Designing an antibody against BolA-like protein 3

A methionine, its oily side chain set in a helix rich in lysines, is the most distinctive residue of the site considered here on an arthropod BolA-like protein 3. The binder is an antibody Fv.

Target sequence: MLTIVLKNFVLLFQLWRNSYHVFRSVSQITTKPETRISDILRREFPKATEIVVNDISGGCGAMFEIHLKAEEFNGLNTVKQHMKVNDVLKNEIKDMHGIRIYTQPVVPSK

Starting antibody: VH: EVQLVESGGGLVQPGGSLRLSCAASGFNVRDDLMHWVRQAPGKGLEWVAVIYAKLGITAYADSVKGRFTISADTSKNTAYLQMNSLRAEDTAVYYCARDELDSPLGFDYWGQGTLVTVSS VL: DIQMTQSPSSLSASVGDRVTITCRASQDVGIHVAWYQQKPGKAPKLLIYSASSLHSGVPSRFSGSGSGTDFTLTISSLQPEDFATYYCQQLESLPLTFGQGTKVEIK

Structure prediction before any mutation:
Amino acid sequence: MLTIVLKNFVLLFQLWRNSYHVFRSVSQITTKPETRISDILRREFPKATEIVVNDISGGCGAMFEIHLKAEEFNGLNTVKQHMKVNDVLKNEIKDMHGIRIYTQPVVPSK
Amino acid sequence: EVQLVESGGGLVQPGGSLRLSCAASGFNVRDDLMHWVRQAPGKGLEWVAVIYAKLGITAYADSVKGRFTISADTSKNTAYLQMNSLRAEDTAVYYCARDELDSPLGFDYWGQGTLVTVSS
Amino acid sequence: DIQMTQSPSSLSASVGDRVTITCRASQDVGIHVAWYQQKPGKAPKLLIYSASSLHSGVPSRFSGSGSGTDFTLTISSLQPEDFATYYCQQLESLPLTFGQGTKVEIK
Repeated sequence: MLTIVLKNFVLLFQLWRNSYHVFRSVSQITTKPETRISDILRREFPKATEIVVNDISGGCGAMFEIHLKAEEFNGLNTVKQHMKVNDVLKNEIKDMHGIRIYTQPVVPSK
Repeated sequence: EVQLVESGGGLVQPGGSLRLSCAASGFNVRDDLMHWVRQAPGKGLEWVAVIYAKLGITAYADSVKGRFTISADTSKNTAYLQMNSLRAEDTAVYYCARDELDSPLGFDYWGQGTLVTVSS
Repeated sequence: DIQMTQSPSSLSASVGDRVTITCRASQDVGIHVAWYQQKPGKAPKLLIYSASSLHSGVPSRFSGSGSGTDFTLTISSLQPEDFATYYCQQLESLPLTFGQGTKVEIK
């Protein structure tokens, strides 16, 4: 009786710990949209000096505000800077209700 | 050699509709910004609309918002301006112009223009 | 909206004269200003982009300067073929806007 209970208790404890870690891993597999968007921008704008992504829909993932300062914008007007961000995020934007884009070149247009 | 050719202008009554075309060659309409600019007789240039056809992103001057629709057919390499609820103040020569996305250039290529006259 | 105000509205000058046309933006547009030449019955032609850069094929007598809100187009030695109307344009933000134009007439 005691030996069987000890074996079952150890086995249940190991299963509980594995389930808890699996639960935590599954939660982390669903990367927050802000992190996913930020990773895309960092990859596609390797000369960016500032990347900030905020969910402005109270955490619903419907609306985002993006701040991006990058050398890739040097010489481009604001319209073209914003179109390049839209181009980079085209697959993410289709699932949003809205996006606010603030861009800045690293070398200001004099 | 980049070319833009507008067509579809004509005489139309107030409240009527007209569709302008801008046939492009020498570049892909899909990859750049395409604009419509109008000029009333004896007046200056007025920006009307822009499209980024690759993503279907558009913007409009307040004077035409809700009445005009810019679009593109990338398979025909052609941009369009659908003009509805036309008014006398819409009478103008309408130009299409290219604005290359990856350059600091302004509108480097323009069509010859097509005249739209809105008159009773 | 950013308003572009050109000055003068018209001017008369002789062949060989130096001509200066100014444009003021109601807000800071950086260097994102273009200048166009338009002759009667023709489409506009790009002269200057990024406030001061000469477009390919444009004669070197044309030059542009400025940043922020104040911009200038200069023709160093006016030629008979420079009879036209000139427009500035801001390209910084939507809606894109043109100045009202400056008609240059040759005496």

All structures and outcomes here are computed from models of the interface, and none is measured. Numbering runs sequentially along each chain. Antibody residues are marked heavy-chain or light-chain. Each mutant is made from and compared with the reference, the best design so far, initially the starting antibody.

Q: What does heavy-chain N28T+I57V+L101F do?

A: It is predicted to weaken binding. The mutations swap a polar residue in CDR-H1, trim a side chain in CDR-H2 and add an aromatic ring to CDR-H3. Neither the starting antibody nor this mutant can be placed reliably on the target, so contacts cannot explain the loss.

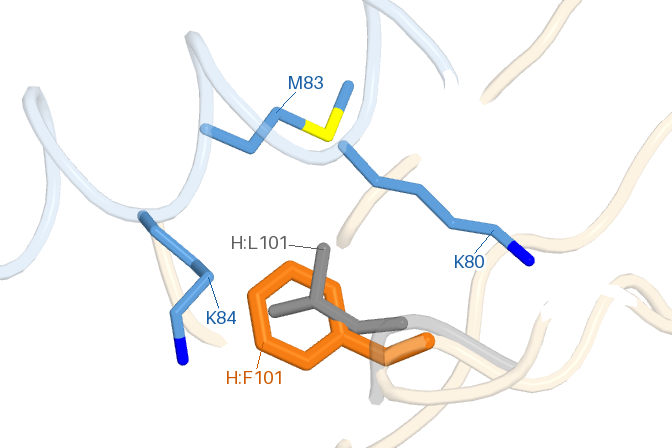
Heavy-chain L101F with target K80, M83 and K84, showing the old side chain in gray, the new one in orange and the target's residues in blue. Dashes in these pictures mark polar contacts in a single prediction; only those that persist from model to model count as bonds in the text.

Q: How does heavy-chain Y52F fare?

A: Predicted binding is essentially unchanged. This CDR-H2 residue keeps its ring and loses its hydroxyl, and the antibody's placement remains uncertain.

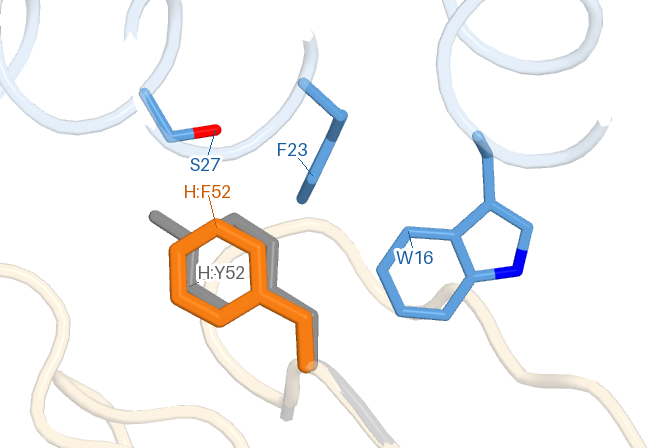
Heavy-chain Y52F with target W16, F23 and S27, the old binder overlaid on the new pose.

Q: What about heavy-chain I57A+D99Y+P104Y?

A: The combination is predicted to destabilize the complex. CDR-H2 loses hydrophobic bulk, while CDR-H3 trades an acid and a rigid proline for tyrosines. There is no dependable pose to show which change matters.

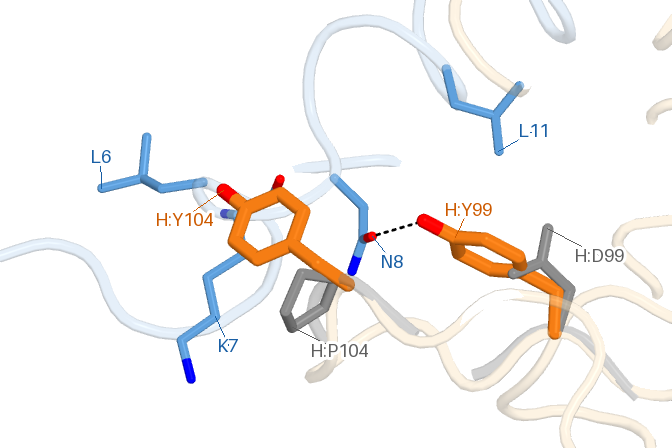
Heavy-chain D99Y+P104Y with target L6, K7, N8 and L11, overlaid on the new pose.

Q: What follows from heavy-chain K54R+D99W+P104W?

A: Weaker binding is predicted. CDR-H2 keeps its positive charge, and the same CDR-H3 positions now take tryptophans. Large rings may suit them poorly, but neither position is tested alone and the docking is still unresolved.

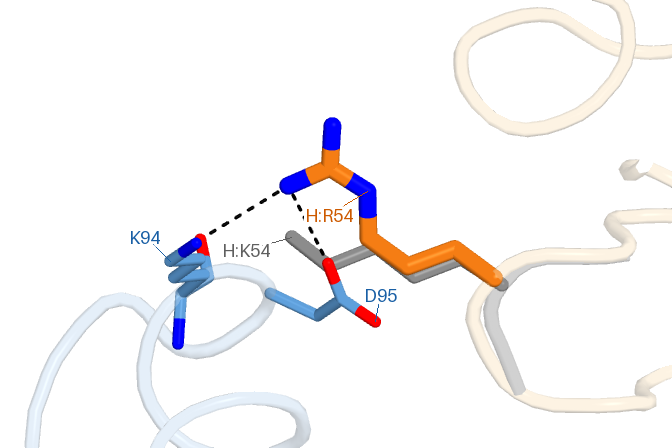
Heavy-chain K54R with target K94 and D95, overlaid on the new pose.

Q: What does light-chain E92K do?

A: It leaves computed stability about where it was. Reversing this CDR-L3 charge does not settle the antibody on a site, so the result says little about the position's needs.

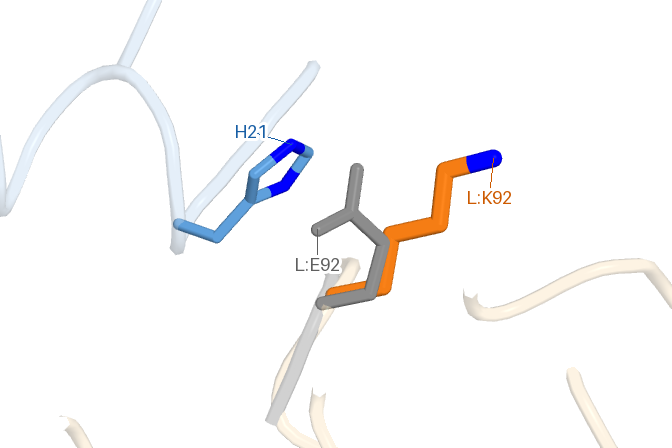
Light-chain E92K with target H21, overlaid on the new pose.

Q: How does heavy-chain L55H compare?

A: It is predicted to weaken binding, and the starting antibody remains the reference. A polar ring replaces a hydrophobic side chain in CDR-H2, with no trustworthy contacts to interpret.

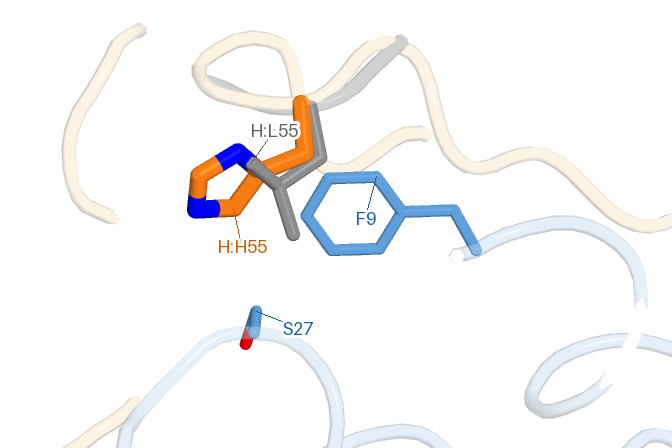
Heavy-chain L55H with target F9 and S27, overlaid on the new pose.

Q: What happens with heavy-chain F107L + light-chain I31S+S93N?

A: This mutant is predicted to stabilize the complex greatly, and it becomes the reference. The antibody now has a credible position on the target. Light-chain S31 in CDR-L1 grazes target S109, and light-chain N93 in CDR-L3 brushes target T78 and V79. Heavy-chain L107 in CDR-H3 makes no lasting contact.

Such faint contacts hardly explain so large a gain. The smaller side chains at heavy-chain 107 and light-chain 31 may let the loops settle differently, but no single mutation can be credited.

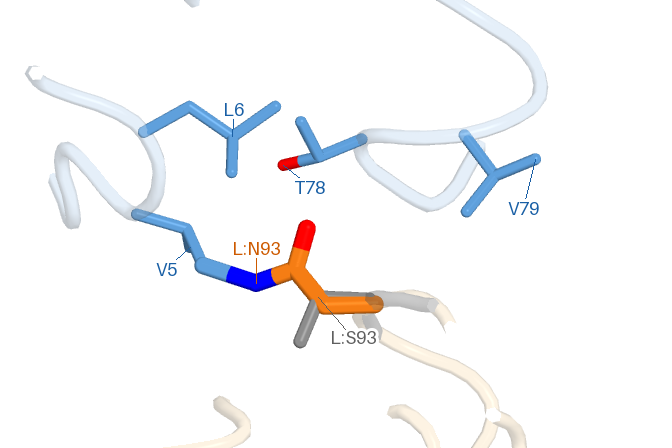
Light-chain S93N with target V5, L6, T78 and V79, overlaid on the new pose.

Q: What is the effect of light-chain L91D?

A: It is predicted to strengthen binding and is carried forward. Both leucine and aspartate at this CDR-L3 position hydrogen-bond to target N77 through their backbone, so no new contact accounts for the gain. A small acid may simply suit the surroundings of this polar, lysine-rich site better.

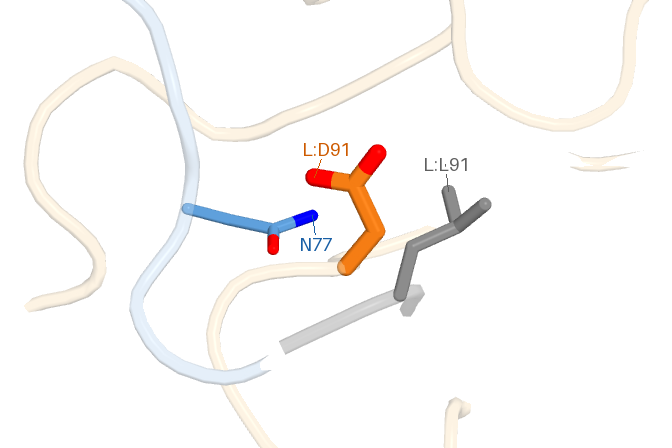
Light-chain L91D with target N77.

Q: How does light-chain S31T fare?

A: Predicted binding hardly moves, so serine stays. In this reference the serine has no consistent target contact, whereas threonine, with its extra methyl group, rests against target S109. That contact with the target's C-terminal tail appears to be worth little.

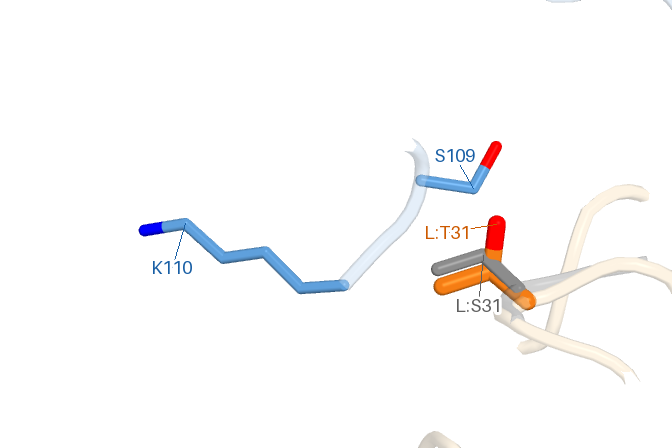
Light-chain S31T with target S109 and K110.

Q: What does heavy-chain L55I do?

A: The mutation is predicted to stabilize the complex, and it joins the reference. Isoleucine lies against target N86, D87 and K90, just as leucine does, and the differences appear elsewhere. Heavy-chain Y52 gains packing and a hydrogen bond with target D87, and light-chain E92 gains a backbone-to-backbone hydrogen bond with target V79. Heavy-chain L101 loses contact with target M83.

Isoleucine branches closer to the backbone than leucine. That shape plausibly shifts how CDR-H2 sits on the helix, bringing polar groups into better register.

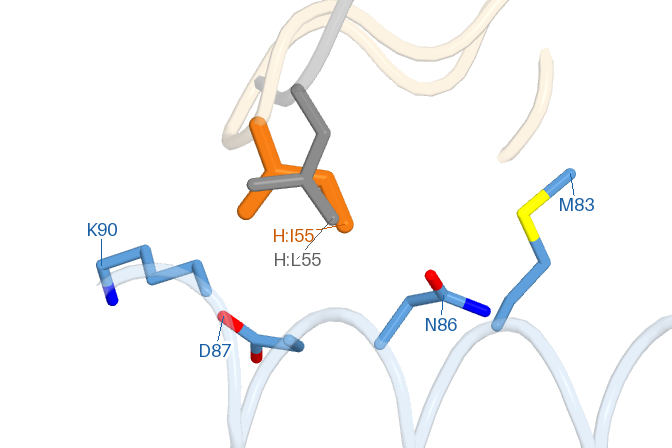
Heavy-chain L55I with target M83, N86, D87 and K90.

Q: What comes of heavy-chain E100W+S103V + light-chain E92I?

A: Binding is predicted to weaken sharply, and the mutant is dropped. In the reference, heavy-chain E100 and S103 in CDR-H3 hydrogen-bond to target K80 through their backbones. Light-chain E92 bonds to the side chain and backbone of target T78, and to the backbone of target V79. The mutant no longer has a reliable pose at all.

Isoleucine cannot reproduce glutamate's side-chain hydrogen bonds, and tryptophan and valine may distort the loop around target K80. Either could contribute, since the mutations come together.

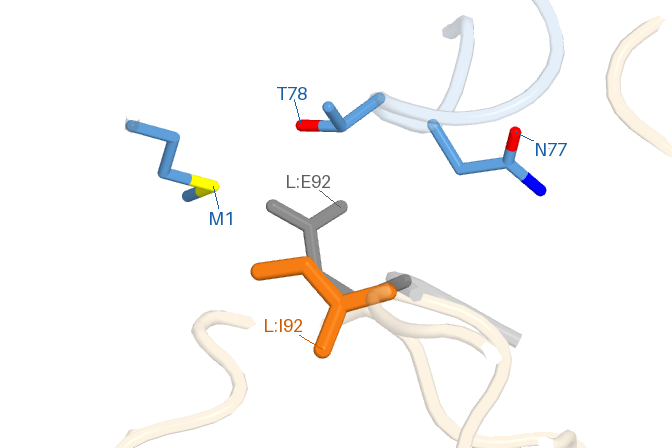
Light-chain E92I with target M1, N77 and T78, the mutant overlaid on the earlier design's pose.

Q: What does light-chain S31T do with heavy-chain I55 in place?

A: Again, computed stability is about the same, and serine is retained. Serine only skims target S109 and K110, while threonine packs against both. Closer contact with the tail still brings no evident benefit.

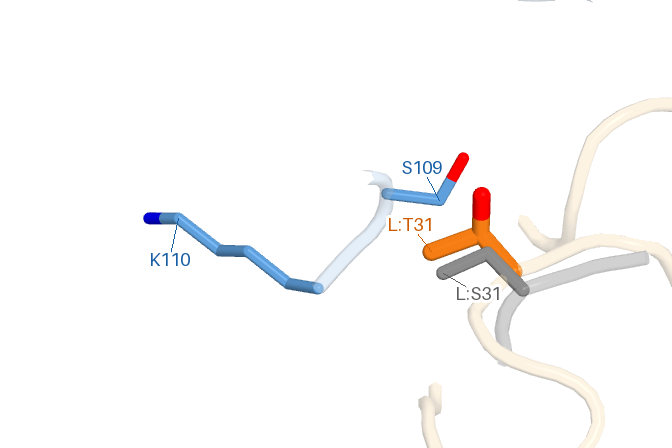
Light-chain S31T with target S109 and K110.

Q: How does light-chain S31N+H32F+L94K compare?

A: It is predicted to destabilize the complex and is set aside. Light-chain N31 packs against target S109 and hydrogen-bonds to its backbone, where serine makes only a glancing contact. Light-chain H32 in CDR-L1 leans on target N77 and hydrogen-bonds to target S109; phenylalanine spreads over target G75, L76, N77 and S109 but cannot make that bond. Light-chain L94 in CDR-L3 sits against target V79, which lysine scarcely reaches.

Nearby, light-chain N93 gains packing against target T78, but light-chain E92 loses its hydrogen bonds to the backbones of target T78 and V79. The added contacts apparently fail to repay the lost bonds and hydrophobic fit, though the mutations' shares cannot be separated.

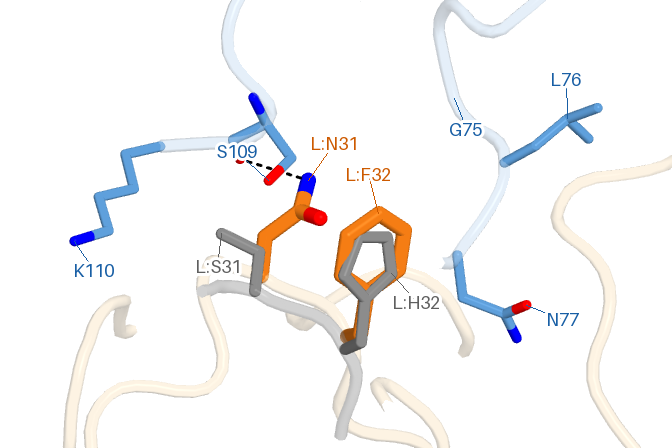
Light-chain S31N+H32F with target G75, L76, N77, S109 and K110.

Q: What is the effect of light-chain P95R?

A: A large loss of binding is predicted, so proline stays. Neither residue keeps contact with the target, yet the heavy chain's contacts change. Heavy-chain I55 leaves target D87, heavy-chain I57 leaves target N86, and heavy-chain L105 loses its backbone hydrogen bond to target K80. Heavy-chain R30 comes close to target K90, setting positive charges side by side.

New packing of heavy-chain L101 against target M83 and heavy-chain P104 against target G75 does not compensate. Proline restricts the backbone, so it probably holds CDR-L3 in a shape that supports the fit of both chains.

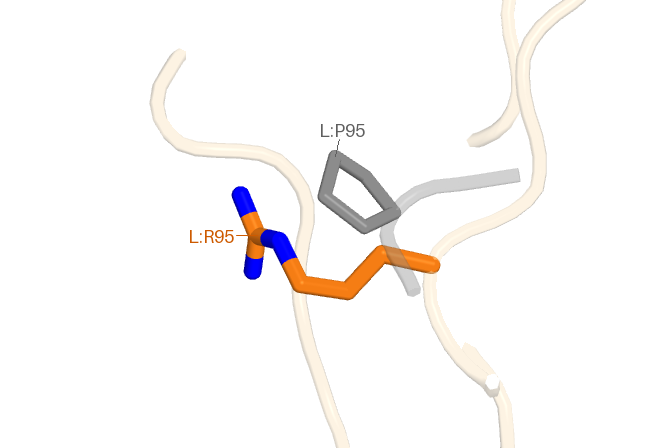
Light-chain P95R, overlaid on the new pose, with no target residue near enough to draw.

Q: How does heavy-chain I57V fare alone?

A: It makes no appreciable difference to predicted binding and is not adopted. Isoleucine touches target M83 and N86, while the shorter valine keeps only the methionine. The contact with the polar asparagine therefore seems dispensable.

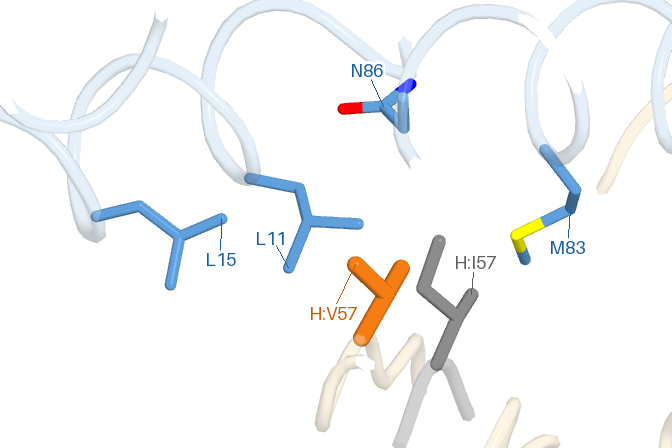
Heavy-chain I57V with target L11, L15, M83 and N86.

Q: What happens with heavy-chain I57V+E100R + light-chain S31T?

A: The modelled complex is about as stable as before, and the reference stands. Heavy-chain V57 again keeps target M83 and loses target N86. Light-chain T31, like serine, just grazes target S109 and K110. Heavy-chain R100 preserves glutamate's backbone hydrogen bond to target K80, which may explain why a charge reversal is tolerated beside a lysine: the bond does not use the antibody's side chain.

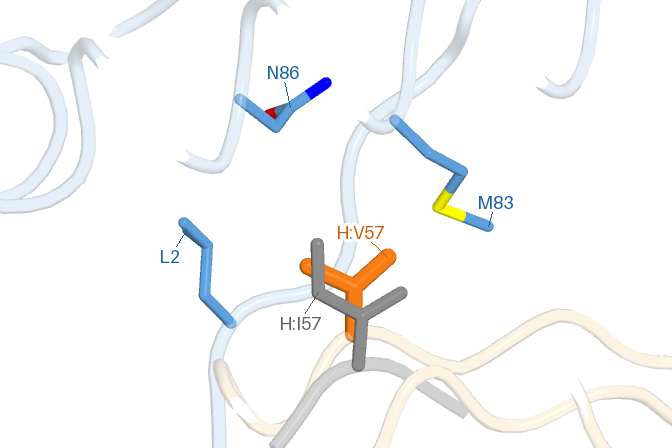
Heavy-chain I57V with target L2, M83 and N86.

The best design overall carries heavy-chain L55I+F107L and light-chain I31S+L91D+S93N. It is predicted to bind far more strongly than the starting antibody, through a confidently modelled interface.

Final antibody: VH: EVQLVESGGGLVQPGGSLRLSCAASGFNVRDDLMHWVRQAPGKGLEWVAVIYAKIGITAYADSVKGRFTISADTSKNTAYLQMNSLRAEDTAVYYCARDELDSPLGLDYWGQGTLVTVSS VL: DIQMTQSPSSLSASVGDRVTITCRASQDVGSHVAWYQQKPGKAPKLLIYSASSLHSGVPSRFSGSGSGTDFTLTISSLQPEDFATYYCQQDENLPLTFGQGTKVEIK

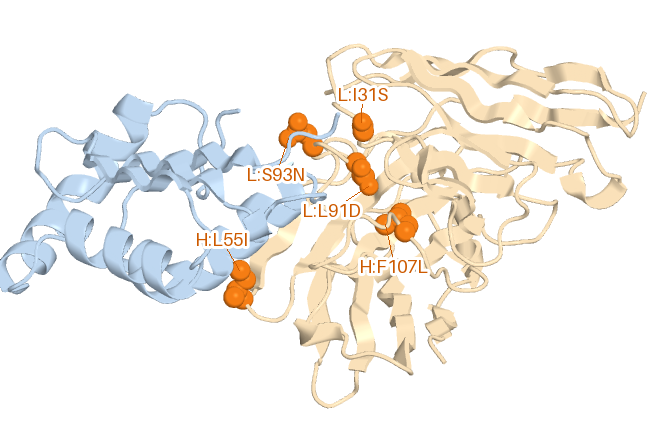
The whole final complex, with the target pale blue, the binder pale orange and side chains that differ from the start as orange spheres.

The predictions favor a binder that meets the target's helix with both complementary charge and hydrophobic packing. In CDR-H3, heavy-chain D99 and D102 form salt bridges with target K80 and K84, respectively, and heavy-chain L101 lies against both lysines. The backbones of heavy-chain E100, S103 and L105 also bond to target K80. Heavy-chain L33, Y52 and I57 cover target M83, with valine serving about equally at heavy-chain 57. Target D87 takes a salt bridge from heavy-chain K54 and a hydrogen bond from heavy-chain Y52, and isoleucine is preferred to leucine at heavy-chain 55. Many of these roles are read from the model without an individual test.

On the light chain, the predictions favor aspartate at 91, hydrogen-bonding side chains at 32 and 92 for target S109 and T78, leucine at 94 against target V79, and proline at 95. They support keeping heavy-chain L107 and light-chain S31 and N93 as a set, and give no clear reward for extra packing on the target's tail. They argue against arginine in place of the CDR-L3 proline, and against combinations that load CDR-H3 with large aromatic rings or give up the hydrogen bonds to target T78 and V79.